Side-chain preferences of a nanobody against a Streptomyces VOC family protein

The target was a Streptomyces protein of the vicinal oxygen chelate (VOC) family, or possibly one domain of it. Its modelled binding site spanned strands, adjoining loops and helices, and mixed nonpolar with charged side chains.

Target sequence: MTILKTYARLWTDSLDGALPLLRELTGAEPDLRLGFEAVELAAIGDFLVIAGPAEERATYAHASATVVVDDLDACQATLTASGATLTTPLAAGPTGRFLYARHADGAEVEYVEWVPELVQRIIRP

Starting nanobody (VHH) sequence: EVQLLESGGGEVQPGGSLRLSCAASGFTFSENSMHWYRQAPGKQREWVSTINYYGTTRYASSVKGRFTISRDNAKNTLYLQMSSLRAEDTAVYYCAKRELDLDELKLVYYWGQGTLVTVKP

Folding the sequences together gives this model.
Amino acid sequence: MTILKTYARLWTDSLDGALPLLRELTGAEPDLRLGFEAVELAAIGDFLVIAGPAEERATYAHASATVVVDDLDACQATLTASGATLTTPLAAGPTGRFLYARHADGAEVEYVEWVPELVQRIIRP
Amino acid sequence: EVQLLESGGGEVQPGGSLRLSCAASGFTFSENSMHWYRQAPGKQREWVSTINYYGTTRYASSVKGRFTISRDNAKNTLYLQMSSLRAEDTAVYYCAKRELDLDELKLVYYWGQGTLVTVKP
Repeated sequence: MTILKTYARLWTDSLDGALPLLRELTGAEPDLRLGFEAVELAAIGDFLVIAGPAEERATYAHASATVVVDDLDACQATLTASGATLTTPLAAGPTGRFLYARHADGAEVEYVEWVPELVQRIIRP
Repeated sequence: EVQLLESGGGEVQPGGSLRLSCAASGFTFSENSMHWYRQAPGKQREWVSTINYYGTTRYASSVKGRFTISRDNAKNTLYLQMSSLRAEDTAVYYCAKRELDLDELKLVYYWGQGTLVTVKP
């Protein structure tokens, strides 16, 4: 199992309000910009921006990072063997499979396995 | 061809209940996450609930605790049990299948025709 990409999470009211600074800081355009449930998401550089009304985006505030892995089943096995608990069990989203885990030390992280084509388009172009 | 057909809408009193159904065909239903959206008059279509193919459910904050999404894979049918209905729940409810177009990196939506839910004053 390999970590392919780590995103630091940012929370904001709107993507259009947040993206100008992030474009300038990263020197990049968003790699991915999608609506997801009640929020909008953008991946830009090493940031994942989660935008929407405060009540809706607060449901994502418990996790500090989104980590893309090549094998989520192996990742889950490693997490549970280390004493982590799944705060969201394995689920499906538009980019692939994901889960949330709270590590034994209290840190909470989203782990995601993207479909292979998305990995090739964004991480290994 | 993907086809989604919603039913079960109607008029209901505040505090009432309705159960919506969505008959699906043209794809492997059991391998797809399924969604409910709604559109109130003059508003944008908004996400209501999702059930993934592993069975995990999620809800918009405005409906959590009042609506229950479920699926019957043997009947290729998606359900939404709505309870404690309020005036703000008045909308056309849409069943949806959602995919990422990997060439364009855009979401592709497949919608049903919708079923109207009216919560009377």

All structures and changes in binding were computed predictions, and none was checked by experiment. Residues were numbered sequentially along each chain, not by an antibody scheme. Each design made one edit to the best design so far, called the incumbent, and was compared with it.

The first design carried Y54V in CDR2, where the binder's Tyr54 lay against target Leu90 and Ala91. Predicted binding was reduced. The variant could not be placed reliably on the target, but a short, branched valine may have lacked the reach of the aromatic ring.

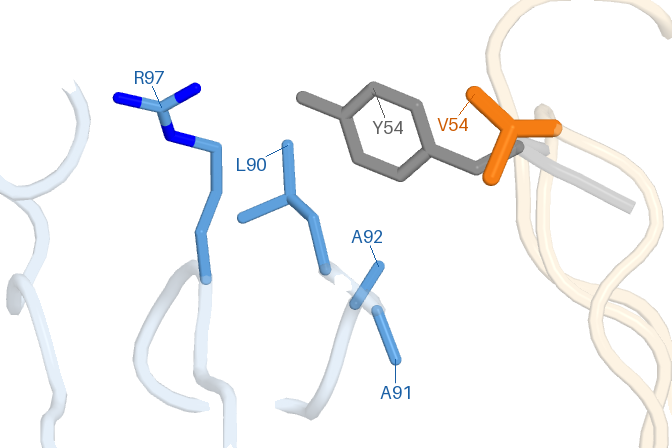
Y54V, overlaid on the incumbent's pose, with the old side chain in gray, the new one in orange and target Leu90, Ala91, Ala92 and Arg97 in blue. In every panel, a dashed line is a polar contact in that particular model; some don't hold up in repeat predictions, and the text doesn't count them.

Y54Q replaced the same tyrosine beside target Leu90 and Ala91. This design was less likely to bind, by the model, and its pose was uncertain. Since neither a small nonpolar residue nor a longer polar one matched tyrosine, the broad face of the ring probably mattered.

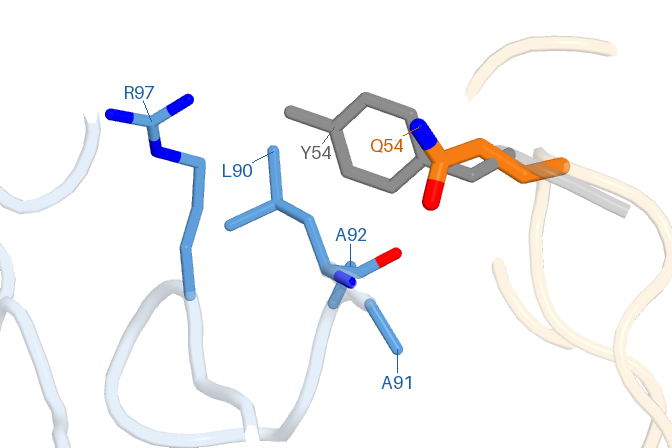
Y54Q with target Leu90, Ala91, Ala92 and Arg97.

In CDR3, L107K changed a leucine that rested on target Leu34, Gly35 and Pro94. Predicted binding was much weaker. No dependable pose emerged, although a likely cost was placing a charged amine on a nonpolar patch that could not compensate for its loss of water.

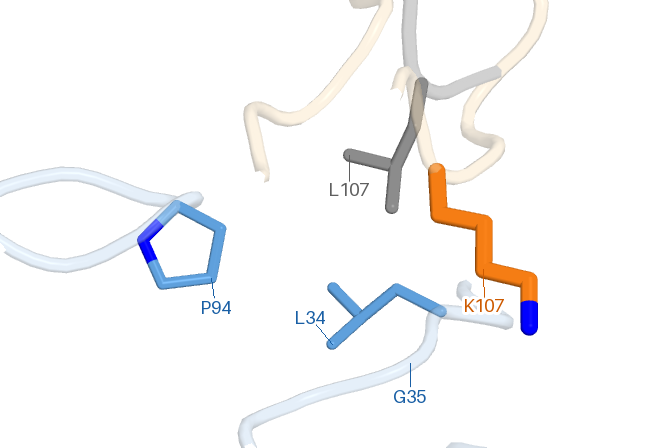
L107K with target Leu34, Gly35 and Pro94.

S33P altered a CDR1 serine that only grazed target Ala92. Predicted binding was greatly improved, and this design replaced the starting nanobody as the incumbent. Pro33 packed against Ala92, and the binder's Asn52 gained a hydrogen bond to that alanine's backbone, although binder Leu102 lost contact with target Leu118. The proline ring probably filled a small gap while restraining the loop.

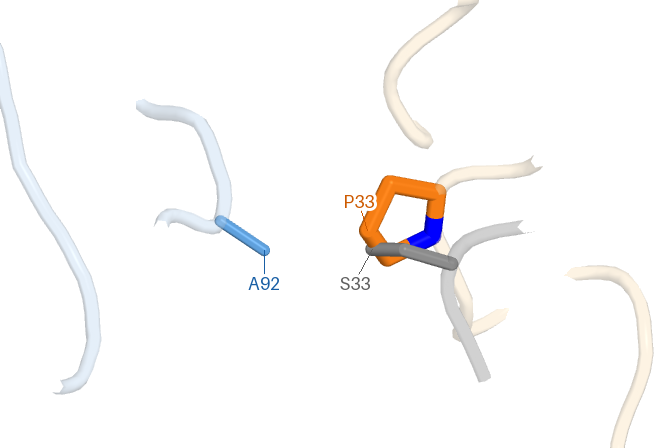
S33P with target Ala92.

The next design introduced L105R in CDR3, where leucine contacted target Leu32 and Arg121. The edit was predicted to destabilize the complex. Arg105 still touched Leu32 and formed a hydrogen bond to the backbone of target Asp31. Elsewhere, binder Asp103 gained a salt bridge to Arg121, and binder Leu102 returned to target Leu118. These gains did not explain the result; the cost of partly burying a positive charge near Arg121 may have outweighed them.

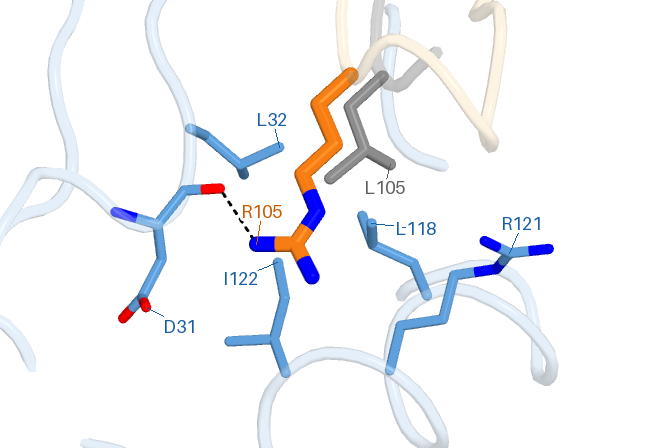
L105R with target Asp31, Leu32, Leu118 and Arg121.

L100I moved the branch point of a CDR3 side chain that sat against target Leu118. Predicted binding was weaker. Ile100 no longer packed on Leu118 and merely brushed target Leu34, Pro94 and Thr95. Because the two residues have the same size and similar hydrophobicity, shape was the likely cause.

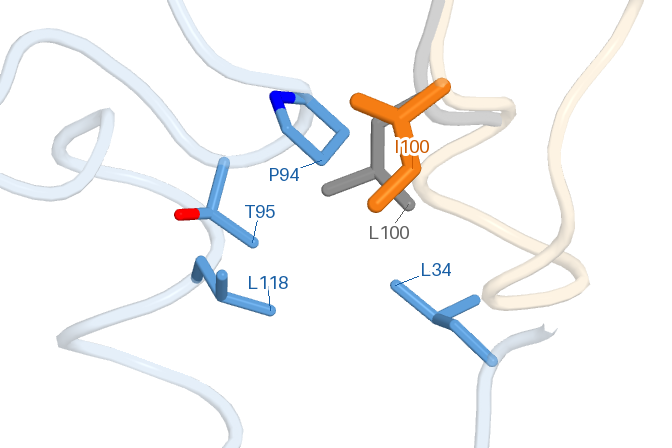
L100I with target Leu34, Pro94, Thr95 and Leu118.

Y53M exchanged a CDR2 tyrosine lying on target Ala92 for a flexible methionine. The design was much less likely to bind, by the model. Met53 kept that contact and binder Leu102 reached target Leu118, but the binder's Asn52 lost both its packing and its hydrogen bond with Ala92. The ring may therefore have helped hold its neighbour in position.

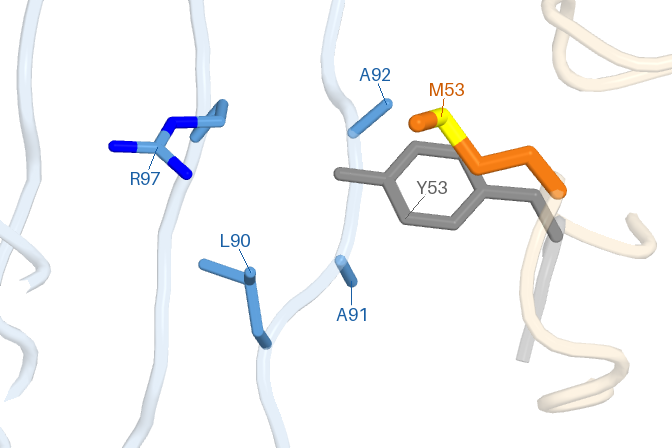
Y53M with target Leu90, Ala91, Ala92 and Arg97.

P33I put isoleucine in place of the CDR1 proline that rested on target Ala92. Predicted binding was sharply reduced, and the binder's placement was unreliable. With both serine and isoleucine far behind proline, this position appeared to need the compact ring or its backbone constraint, beyond simple hydrophobicity.

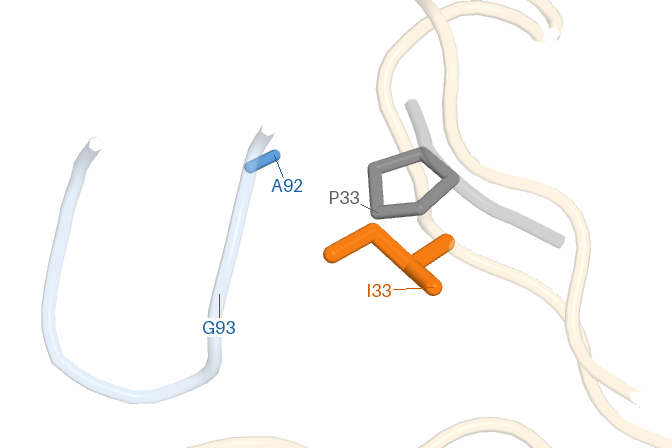
P33I with target Ala92 and Gly93.

L102R changed a CDR3 leucine that packed against target Glu117 and made a backbone hydrogen bond with target Arg121. The edit was predicted to destabilize the complex severely. The pose was too uncertain for new contacts to be assigned. Arginine could in principle pair with Glu117, but its length and charge may have been ill suited to a helix that also presented Leu118 and Arg121.

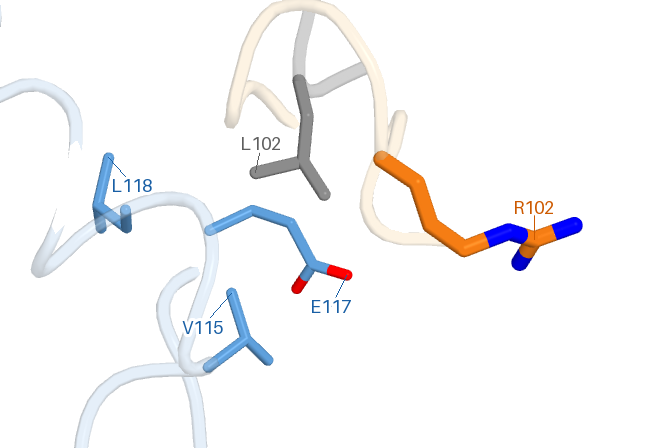
L102R, overlaid on the incumbent's pose, with target Val115, Glu117 and Leu118.

L105W enlarged the CDR3 leucine in contact with target Leu32 and Arg121. Predicted binding was far weaker. Trp105 lay against target Glu117, Leu118 and Arg121, leaving Leu32, and binder Leu102 lost its backbone hydrogen bond with Arg121. The bulky indole probably disturbed how the loop sat on the helix. Together with the arginine variant, this suggested a preference for a medium-sized nonpolar residue.

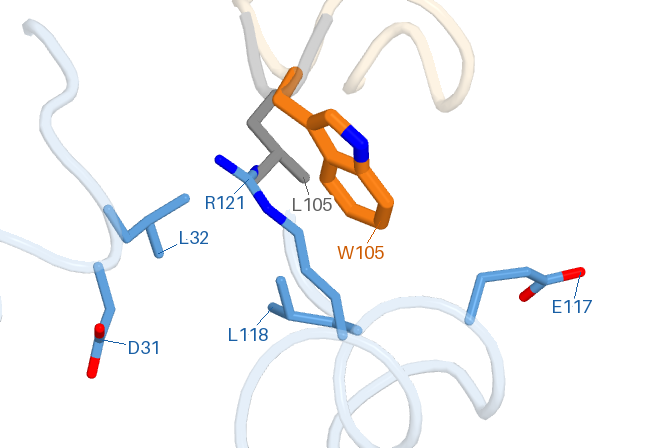
L105W with target Leu32, Glu117, Leu118 and Arg121.

In CDR2, N52L replaced the asparagine that touched target Ala91 and Ala92 and was hydrogen-bonded to the Ala92 backbone. By the model, this design was far less likely to bind. Leu52 packed on target Ala91 and Phe98, while binder Leu100 gained contact with target Pro94 and Thr95, and binder Leu102 with target Leu118. A leucine side chain cannot form hydrogen bonds, and the added packing apparently did not make up for the lost link to Ala92.

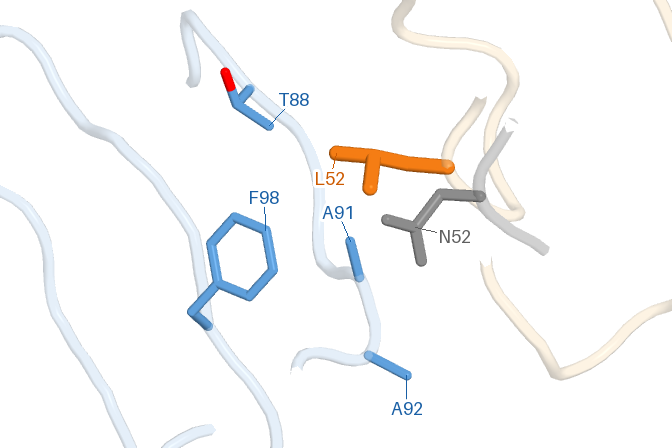
N52L with target Thr88, Ala91, Ala92 and Phe98.

L102I substituted an isomer for the CDR3 leucine that contacted target Glu117 and shared a backbone hydrogen bond with target Arg121. Predicted binding was stronger, and the design became the incumbent, carrying S33P and L102I. Ile102 kept both interactions and added target Leu118, while binder Arg58 gained packing on target Tyr60. Isoleucine probably fitted the helix surface better, though contact with Leu118 had also appeared in rejected designs and was no guarantee by itself.

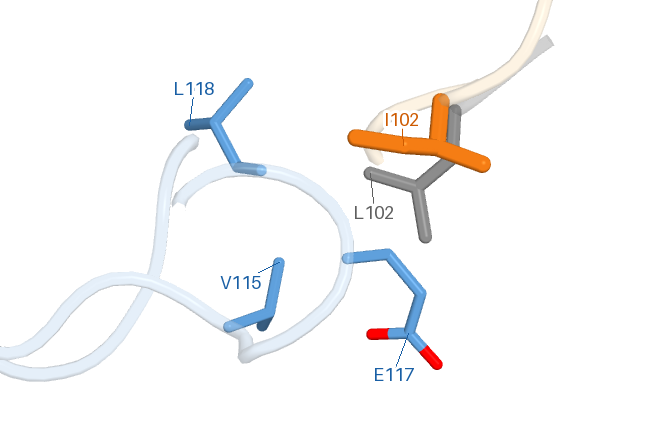
L102I with target Val115, Glu117 and Leu118.

R58Y changed a CDR2 arginine that packed on target Glu37 and Tyr60, formed a salt bridge with Glu37, and made hydrogen bonds to target Thr59 and Tyr60. Predicted binding was greatly reduced. Tyr58 kept none of these interactions and only skimmed target Thr88, Ala91 and Phe98. Packing shifted elsewhere too, with binder Arg98 leaving target Phe36. The main cause was probably the loss of a polar network that a neutral ring could not reproduce.

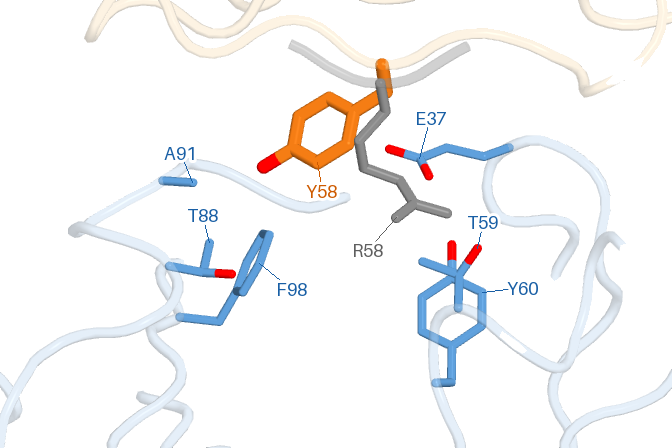
R58Y with target Glu37, Thr59, Tyr60, Thr88, Ala91 and Phe98.

L107I altered the CDR3 leucine that, in this incumbent, lay on target Leu34 and Pro94. The edit was predicted to destabilize the complex. Ile107 touched the same residues, so local contacts offered no explanation. Farther away, binder Arg58 lost its packing on target Tyr60, and binder Tyr54 took over from Tyr53 against target Ala91. The different branching may have shifted the binder on the site.

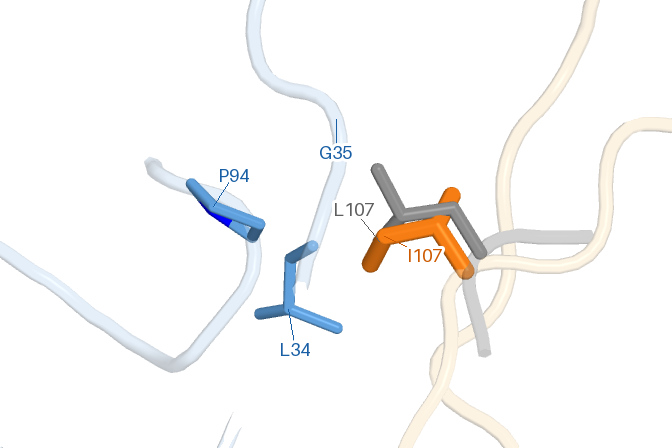
L107I with target Leu34, Gly35 and Pro94.

R98Y replaced a CDR3 arginine that leaned on target Phe36. Predicted binding was improved, and the edit was kept. Tyr98 retained Phe36 and extended to target Gly93 and Pro94, while binder Thr50 gained a hydrogen bond to target Glu37. Unlike the binder's Arg58, this arginine had no salt bridge with the target to lose, and an aromatic ring probably suited the uncharged surface better.

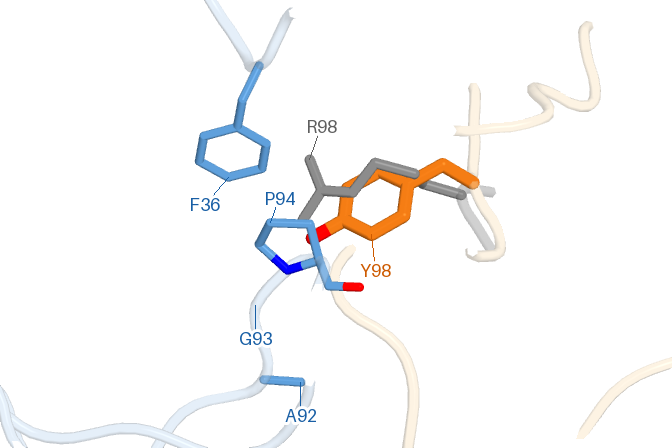
R98Y with target Phe36, Ala92, Gly93 and Pro94.

The best design overall combined S33P, L102I and R98Y. Its predicted binding was much stronger than that of the starting nanobody, and its interface was modelled with confidence.

Final sequence: EVQLLESGGGEVQPGGSLRLSCAASGFTFSENPMHWYRQAPGKQREWVSTINYYGTTRYASSVKGRFTISRDNAKNTLYLQMSSLRAEDTAVYYCAKYELDIDELKLVYYWGQGTLVTVKP

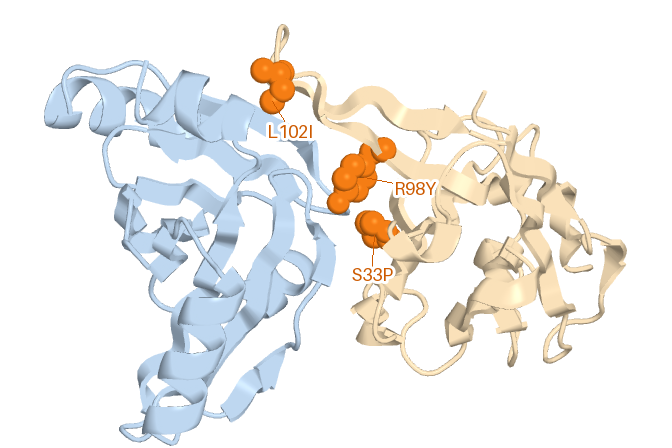
The whole final complex, with the target in pale blue, the binder in pale orange and the side chains changed by S33P, R98Y and L102I as orange spheres.

Taken together, the predictions favored a close fit around target Leu90 to Ala92, supplied by the binder's proline at 33, a hydrogen-bonding asparagine at 52 and aromatic rings at 53 and 54. Around target Glu37, Thr59 and Tyr60 they favored the charge and hydrogen bonds of binder Arg58. The binder's framework also took part, with Trp47 on target Glu37 and Ala38 and Ser61 at target Glu55 and Glu56, but neither position was varied.

In CDR3, the predictions favored tyrosine at 98 against target Phe36 and Pro94, and aliphatic residues of specific shape: isoleucine at 102 on the target helix bearing Leu118, and leucine at 100, 105 and 107. They disfavored positive charge at 102, 105 or 107, a bulky ring at 105, branching next to the backbone at 100 or 107, and any trade of the polar interactions at 52 or 58 for more hydrophobic surface.